Client: How does an antibody grip a mostly helical surface where arginines and glutamates sit right beside greasy leucines? My target is an integrase from Gammaproteobacteria, and my binder is an Fv.

Target: MKPLLLEIHRITNGYARKGGKDNRAQQQRRMLAFGEFCIAQGAHSLGQVGGKHVIRYYRSEPMAELSDRTREAHYYALKQLWKLAEKQGCPPKPFTAERRQLPKQNR

Starting design: VH: EVQLVESGAEVVKPGASVKMSCKASGYTFTDLIMHWIKQTPGQGLEWIGAIVPRYDITSYTQKFKVKATLTSDKSSSTAYMQLSSLTSEDSAVYFCARDGDNGDWSMAYWGQGTSVTVSS VL: DIVMTQSPASLTVSLGQRATISCRASKSVYRLKKHRLHWYQQRPGQPPKLLIYLASNLASGVPARFNGSGSGTDFTLNIHPVEEEDAATYYCQHSVRVPLTFGSGTKLEIK

Computed backbone of the complex, before any changes:
């Protein structure tokens, strides 16, 4: 059971559908992928999701293998998620692949 | 026009399983959540859960987590619900319902209902 | 889980009069600037039909004699003037979080 993913879908689906383009649907897939990661980190609602989840997400092995351009696309998807969820500020920006270090704490 | 056509009535024995279907038409099946609702005279309307067909995301009321399994087939625009280990408490009418156009989790369109009777 | 309490359980109203149905949520259903409360009508032998979404918006094809109001935890459905085809059971439902829950229903009879 994944209530966080259903919550993300609810607040983003109007945005994803009204664009009518694959770009907004792709952003929604990235938002849901982040949501899956947050569930693995123990989050059950968007209120429990914050900037430290974003930093950990960028450091995760799947994200570490992506190009800088693709990681930046995830950043813009999360920026839109923050806006649609009415969160304060913006999510943290991603690191470049050369400077990425995988976190060992809390694992 | 949006239509949801459910499969026909089922009369089954205790311990069996049943799989019912909900064929959707009049909209893009992958765009909107499909909800499933149980109706009994004593307990009224109970939300069982929902499926997001585009991503195969499911969520359930805790009571139904083991009892019900929601699936969908995008190529036929059909949602399914399987009920397992049937008892007399599972005798009810089961509805599929499509979410509202804005994703408000209102049940904007309903199927005609599938009656399930569990009798020995 | 949010508990939805409807009252009365049943009522009988004369043609042309006003029917008022109450729905109370155990927690606020206000989220992201909307009251996430919906009303349904179910005639005998039929599936439920959406009447009002987000507390006060009439669903397509629903007559203006149906009116939804309220905020936070307390909501009402008003029917005025009541007509014979309004004999049905009415349900409220919240959609603020999973699981979605319904009120126990209010049966309206016309005398």
């Amino acid at each position: 059971m994944k209530p966080l993913l259903l919550e993300i879908h609810r607040i983003t689906n109007g945005y994803a559908r009204k664009g009518g383009k694959d770009n907004r649907a792709q952003q929604q897939r990235r938002m849901l992928a982040f949501g899956e990661f947050c569930i693995a980190q123990g989050a059950h609602s968007l209120g429990q999701v914050g900037g430290k989840h974003v930093i950990r997400y960028y450091r995760s092995e799947p994200m570490a293998e992506l190009s800088d351009r693709t990681r930046e696309a995830h950043y813009y998807a999360l920026k839109q998620l923050w806006k649609l969820a009415e969160k304060q500020g913006c999510p943290p920006k991603p690191f470049t692949a050369e400077r990425r270090q995988l976190p060992k704490q809390n694992r | 026009e949006v239509q949801l056509v459910e499969s026909g009535a089922e009369v089954v024995k205790p311990g069996a399983s049943v799989k019912m279907s909900c064929k959707a038409s009049g909209y893009t099946f992958t765009d909107l959540i499909m909800h499933w609702i149980k109706q009994t005279p004593g307990q009224g309307l109970e939300w069982i859960g929902a499926i997001v067909p585009r991503y195969d995301i499911t969520s359930y009321t805790q009571k139904f987590k083991v009892k019900a399994t929601l699936t969908s087939d995008k190529s036929s625009s059909t949602a399914y619900m399987q009920l397992s280990s049937l008892t007399s408490e599972d005798s009810a009418v089961y509805f599929c319902a499509r979410d509202g156009d804005n994703g408000d989790w209102s049940m904007a369109y309903w199927g005609q209902g599938t009656s399930v009777t569990v009798s020995s | 889980d949010i508990v939805m309490t409807q009252s009365p359980a049943s009522l009988t109203v004369s043609l042309g009069q006003r029917a008022t149905i109450s729905c109370r949520a155990s927690k606020s259903v206000y989220r992201l600037k909307k009251h996430r409360l919906h009303w349904y009508q179910q005639r005998p032998g039929q599936p439920p039909k959406l009447l009002i979404y987000l507390a006060s918006n009439l669903a397509s094809g629903v007559p203006a004699r149906f009116n939804g109001s309220g905020s936070g935890t307390d909501f009402t459905l008003n029917i005025h003037p009541v007509e014979e085809e309004d004999a049905a059971t009415y349900y409220c439902q919240h959609s603020v979080r999973v699981p979605l829950t319904f009120g126990s229903g209010t049966k309206l009879e016309i005398k």

Consultant: It has to cover the hydrocarbon while accommodating both kinds of charge. Every structure and outcome here is a computed estimate, plausible but unmeasured. Numbering runs sequentially along each chain; H: and L: mark the binder's heavy and light chains, and unprefixed residues belong to the target.

Client: Would the binder bind better or worse after R to Y at position L:31?

Consultant: Better, by prediction. This CDR-L1 arginine forms a salt bridge with E7 but sits near the positive R10. Tyrosine hydrogen-bonds to E7 and rests against R10, which may ease repulsion in this setting. The mutant becomes the baseline.

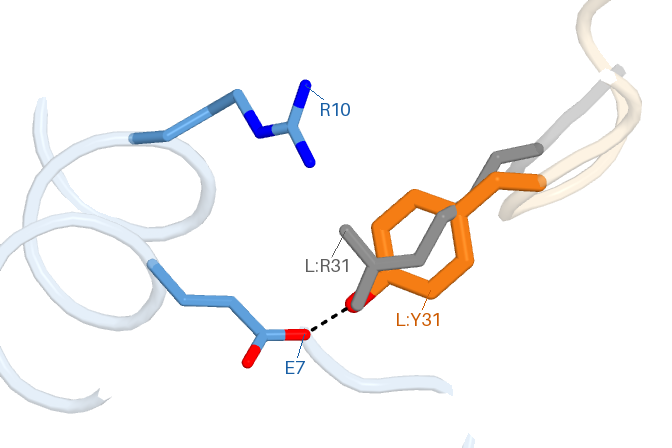
R to Y at position L:31, with the old side chain gray, the new one orange, and target E7 and R10 blue. These views use one predicted model apiece and draw its polar contacts as dashes; some don't hold up in repeat predictions, and the text doesn't count them.

Client: Do I to G at position H:57 and D to Y at position H:101 together favour or disfavour binding?

Consultant: They strongly disfavour it, as modelled. In the baseline, H:I57 lies against L5 and L32, and the H:D101 backbone bonds to R17. The mutant cannot be placed reliably, so contacts cannot apportion blame.

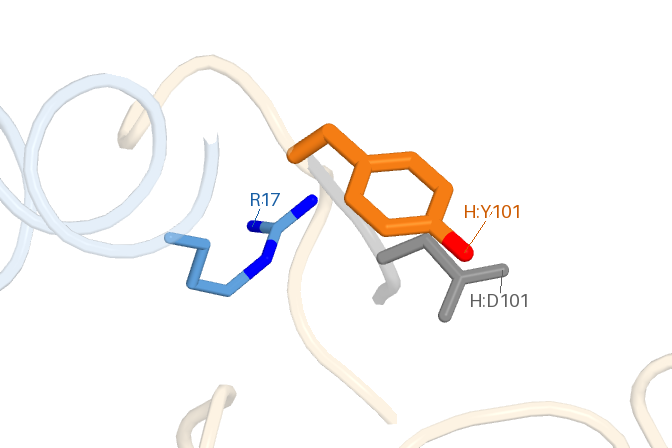
D to Y at position H:101, with target R17.

Client: Would G to D at position H:103 plus D to T at position H:104 bind less well than the baseline?

Consultant: No, it is predicted to bind better, and both carry forward. The old CDR-H3 residues graze R10, and neither replacement makes a lasting contact. The benefit may be indirect: R10 gains a salt bridge from H:D99, a backbone hydrogen bond from H:W105 and packing from H:I33, although H:W105 leaves L6 and E7.

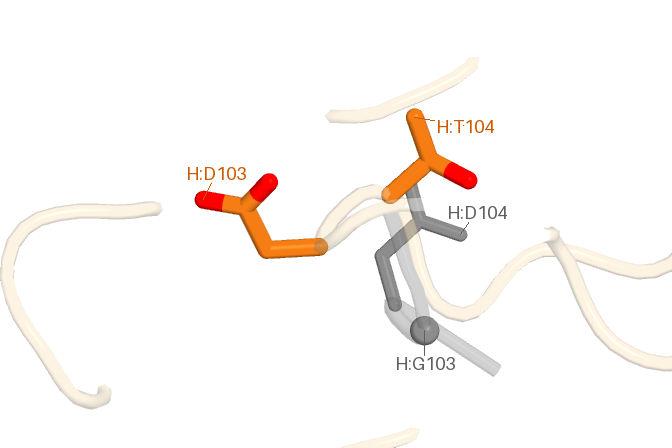
G to D at position H:103 and D to T at position H:104.

Client: How does binding shift, if at all, with Y to R at position L:31 and R to E at position L:97?

Consultant: It isn't expected to shift. Arginine regains its E7 salt bridge and its awkward proximity to R10, while L:97 has no stable contact either way. Why surrendering tyrosine costs nothing here is unclear. The baseline stays.

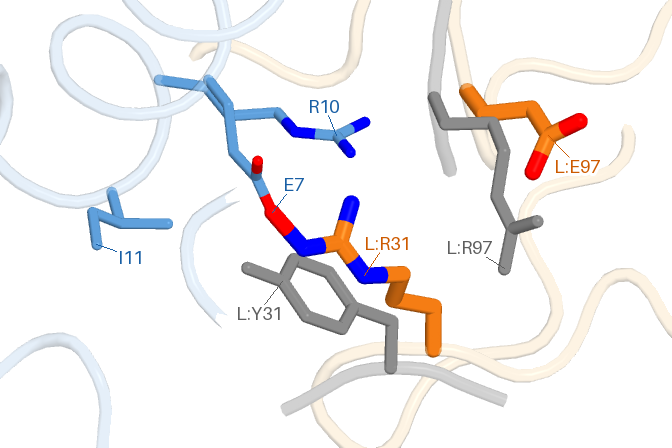
Y to R at position L:31 and R to E at position L:97, with target E7, R10 and I11.

Client: Is binding better or worse after S to G at position L:95 and V to L at position L:98?

Consultant: Neither, it is predicted to be similar, so the pair is dropped. In CDR-L3, glycine keeps the backbone bond to R10, which needs no side chain. Leucine reaches L6 as well as P3, but H:I33 loses L6.

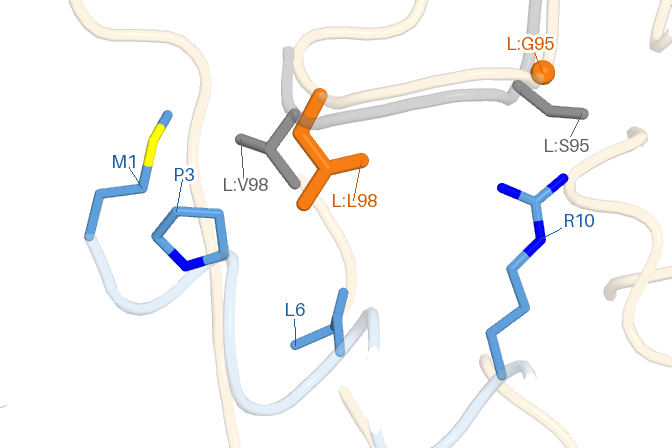
S to G at position L:95 and V to L at position L:98, with target P3, L6 and R10.

Client: Do N to S at position H:102 and Y to K at position L:31 favour or disfavour binding?

Consultant: Neither, as computed, and the baseline stands. H:102 makes no lasting contact either way. Lysine swaps the E7 hydrogen bond for a salt bridge but brings positive charge near R10, effects that may cancel.

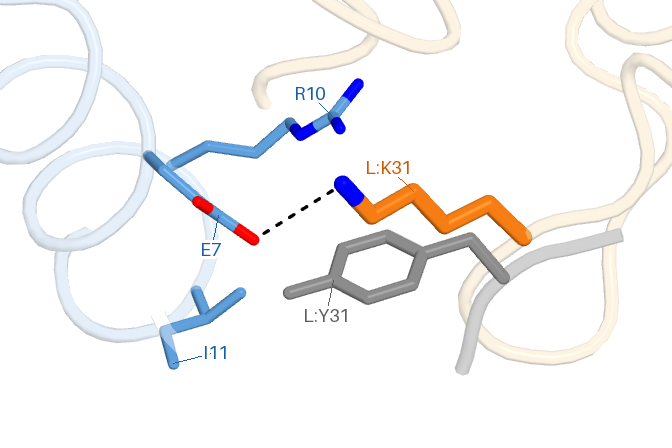
Y to K at position L:31, with target E7, R10 and I11.

Client: Would R to L at position L:36 bind less well than the baseline?

Consultant: No, about as well, by prediction, and it isn't kept. This arginine has no consistent contact in the baseline and leucine only brushes R10, so the position probably contributes little.

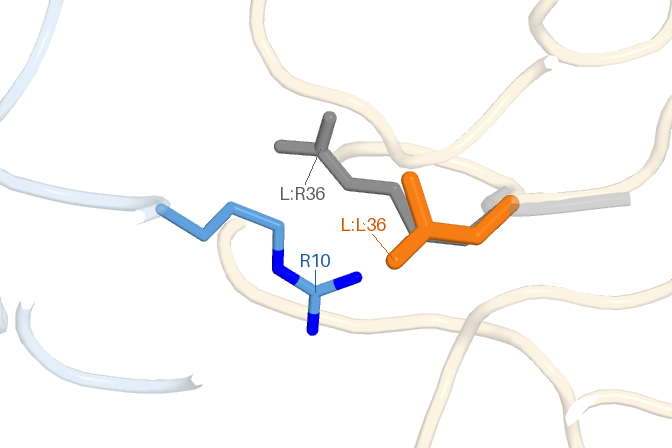
R to L at position L:36, with target R10.

Client: Can you tell me how binding shifts with D to L at position H:31 and V to Y at position H:52?

Consultant: Predicted binding shifts sharply downward, with no dependable pose. Leucine cannot reproduce the salt bridge from H:D31 to R17, and tyrosine may be too large where H:V52 meets H9. Either could be responsible.

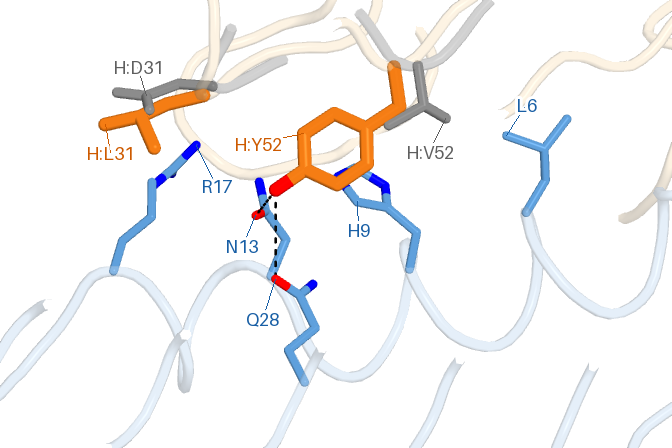
D to L at position H:31 and V to Y at position H:52, with target H9, N13 and R17.

Client: Would it bind better or worse after A to W at position H:50 and W to E at position H:105?

Consultant: Far worse, the prediction suggests, and its placement is uncertain. H:W105 covers R10 and I11 and hydrogen-bonds to R10. Glutamate offers a complementary charge but lacks that broad ring. Alternatively, tryptophan at H:50 may crowd a spot where alanine stays clear of the target.

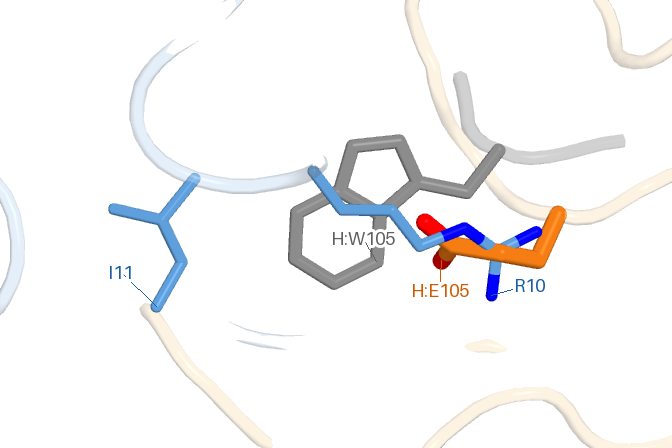
W to E at position H:105, overlaid on the baseline pose, with target R10 and I11.

Client: Comment on whether L to W at position L:32 with L to Y at position L:100 favours or disfavours binding.

Consultant: It does neither, as modelled. Tryptophan keeps I11 and E86, trading A85 for a bond to the L84 backbone. Tyrosine meets L6 and bonds to R10, which leucine only grazes. The added contacts bring no evident gain, so the baseline holds.

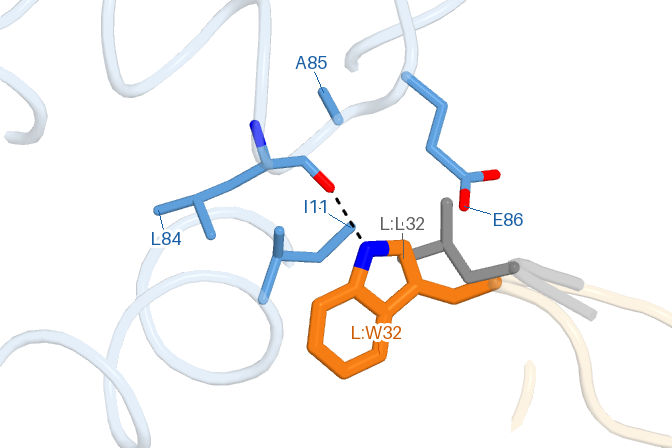
L to W at position L:32, with target I11, L84, A85 and E86.

Client: Would D to Y at position H:99 plus L to K at position L:32 bind less well than the baseline?

Consultant: Yes, less well, by prediction. Tyrosine replaces the R10 salt bridge with a hydrogen bond and packing. Lysine leaves A85 but pairs with E86 and bonds to the L84 backbone. Shielding its charge from water beside I11 may be costly, though neither substitution is isolated.

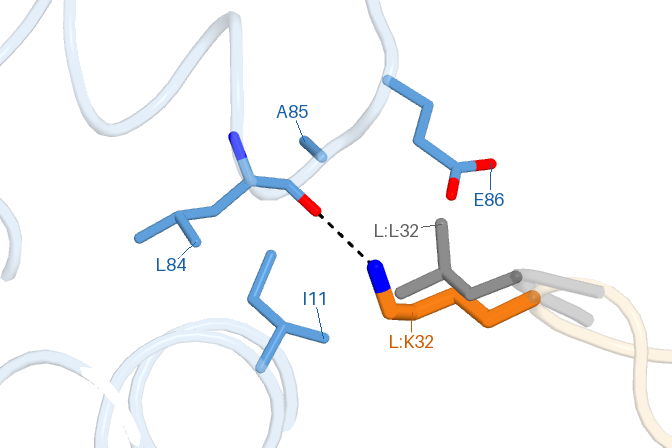
L to K at position L:32, with target I11, L84, A85 and E86.

Client: How does binding shift, if at all, with T to D at position H:104?

Consultant: Computed binding doesn't shift, so threonine stays. Aspartate skims R10, where threonine has no firm contact, and the H:D31 and H:D99 salt bridges vanish without apparent cost. This reversal suggests that H:D103 supplies the earlier CDR-H3 gain.

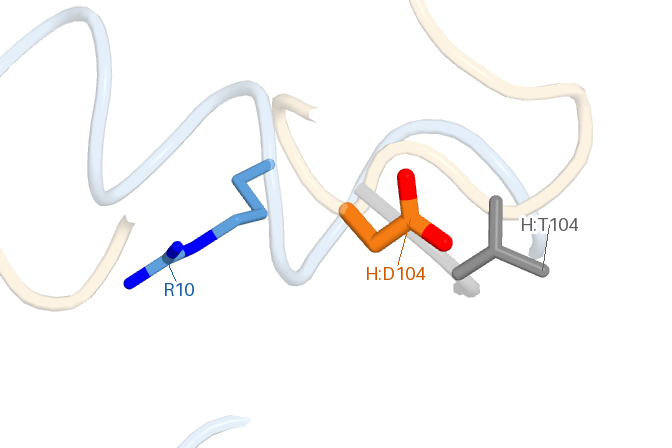
T to D at position H:104, with target R10.

Client: Is binding better or worse after I to A at position H:57?

Consultant: Much worse, as predicted. Isoleucine in CDR-H2 spans L5 and L32, whereas alanine reaches only L5, and nearby H:Y55 loses its packing against Q28 and R29. Hydrophobic bulk here probably both covers the leucines and braces the tyrosine.

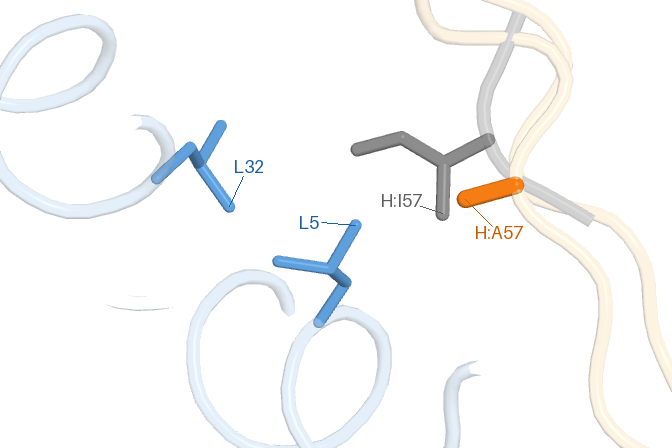
I to A at position H:57, with target L5 and L32.

Client: Do I to Y at position H:33 and Y to W at position H:55 favour or disfavour binding?

Consultant: They are expected to disfavour it heavily. Both new rings hydrogen-bond to H9, but H:55 no longer packs against Q28 or L32, nor H:33 against R10. The larger residues may spoil the fit despite the added bonds.

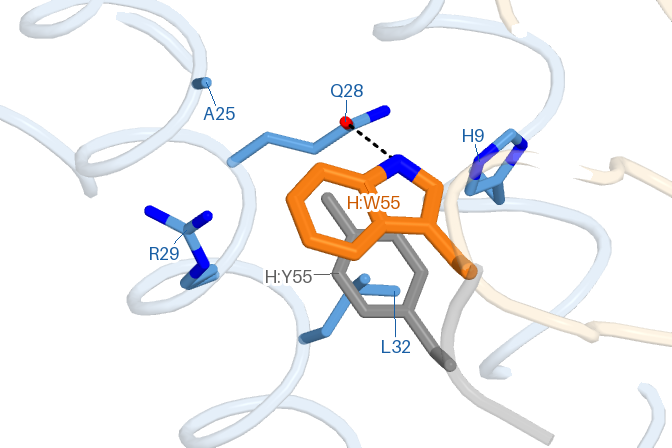
Y to W at position H:55, with target H9, Q28, R29 and L32.

Client: Would Y to L at position H:55 plus K to R at position L:33 bind less well than the baseline?

Consultant: Yes, far less well, as modelled. Tyrosine nestles among H9, Q28, R29 and L32 and bonds to Q28; leucine retains only L32. Arginine preserves lysine's salt bridge to E86, so the missing ring is the likelier cause, though unproven.

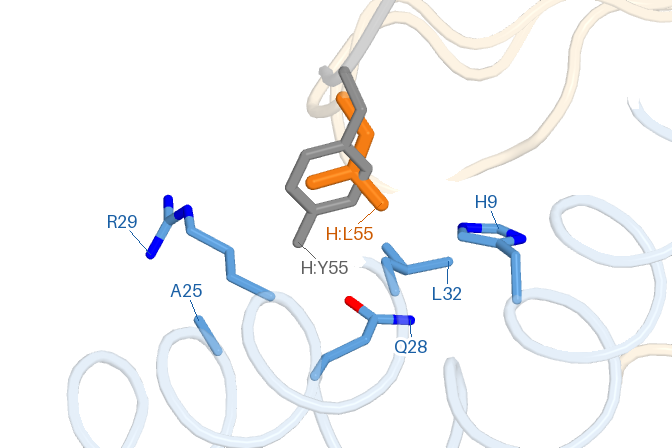
Y to L at position H:55, with target H9, Q28, R29 and L32.

Client: How does binding shift with Y to D at position H:55 and Y to F at position L:31?

Consultant: Steeply downward, by prediction, with no trustworthy pose. Aspartate is short and charged where a ring fills the space between H9 and R29, and phenylalanine lacks the hydroxyl for bonding to E7. Both may contribute.

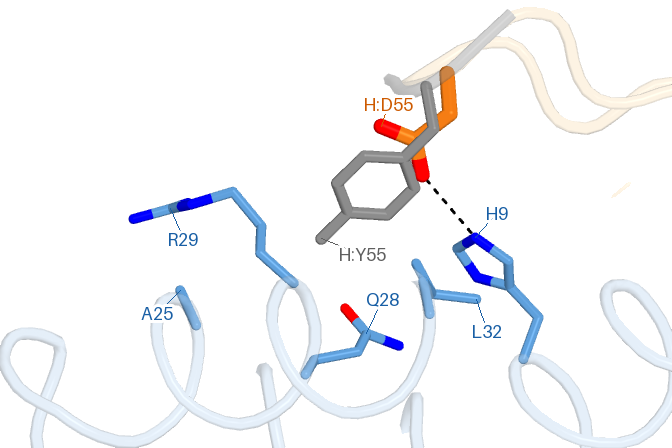
Y to D at position H:55, with target H9, Q28, R29 and L32.

Client: Would it bind better or worse after I to T at position H:33 and S to G at position H:59?

Consultant: Better, as computed, and both are kept. Isoleucine presses against L6, H9 and R10, while threonine just grazes H9. H:59 moves from brushing the target's N-terminus to brushing L6. Smaller residues may let their neighbours settle: H:I57 gains L6, and H:D103 meets R10 and bonds to N13, although H:D99 and H:W105 lose polar contacts with R10.

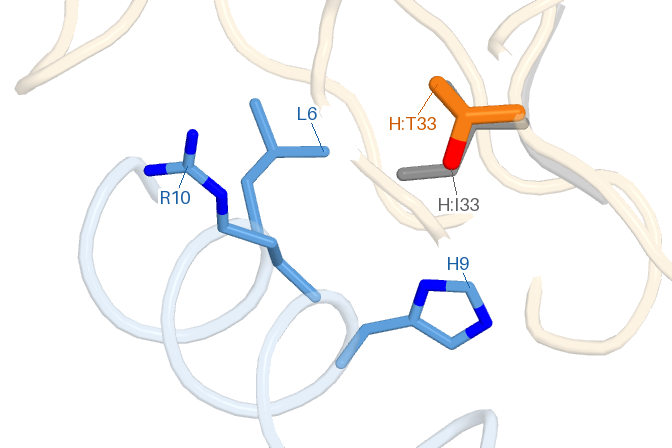
I to T at position H:33, with target L6, H9 and R10.

Client: Which design comes out best overall?

Consultant: The one carrying L:Y31, H:D103, H:T104, H:T33 and H:G59. It is predicted to bind far better than the start, with a confidently modelled interface.

Final design: VH: EVQLVESGAEVVKPGASVKMSCKASGYTFTDLTMHWIKQTPGQGLEWIGAIVPRYDITGYTQKFKVKATLTSDKSSSTAYMQLSSLTSEDSAVYFCARDGDNDTWSMAYWGQGTSVTVSS VL: DIVMTQSPASLTVSLGQRATISCRASKSVYYLKKHRLHWYQQRPGQPPKLLIYLASNLASGVPARFNGSGSGTDFTLNIHPVEEEDAATYYCQHSVRVPLTFGSGTKLEIK

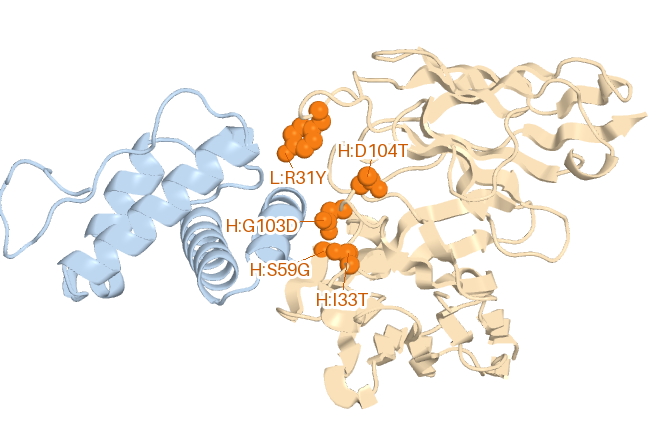
The final complex, with the target pale blue, the binder pale orange and the substituted side chains as orange spheres.

Client: So what does this target want from a binder?

Consultant: The predictions favour a substantial hydrophobic side chain at H:57 against L5, L6 and L32, and tyrosine at H:55 among H9, Q28 and R29. Around R10 they favour tryptophan at H:105, aspartate at H:103 reaching N13, and backbone hydrogen bonds from both CDR3 loops. Tyrosine suits L:31 beside E7, though positive residues there hold level in paired mutants. At the edges, H:D31 meets N13 and R17, and L:L32 covers I11 and A85. Small residues at H:33 and H:59 are favoured as a pair.

The clearest thing to avoid is shrinking H:57. Paired mutants also argue against replacing H:Y55 or H:W105, or adding bulk at H:33, H:50 or H:52. Extra hydrogen bonds and salt bridges do not reliably improve predicted binding, so preserve the packing of H:Y55 and H:I57 first.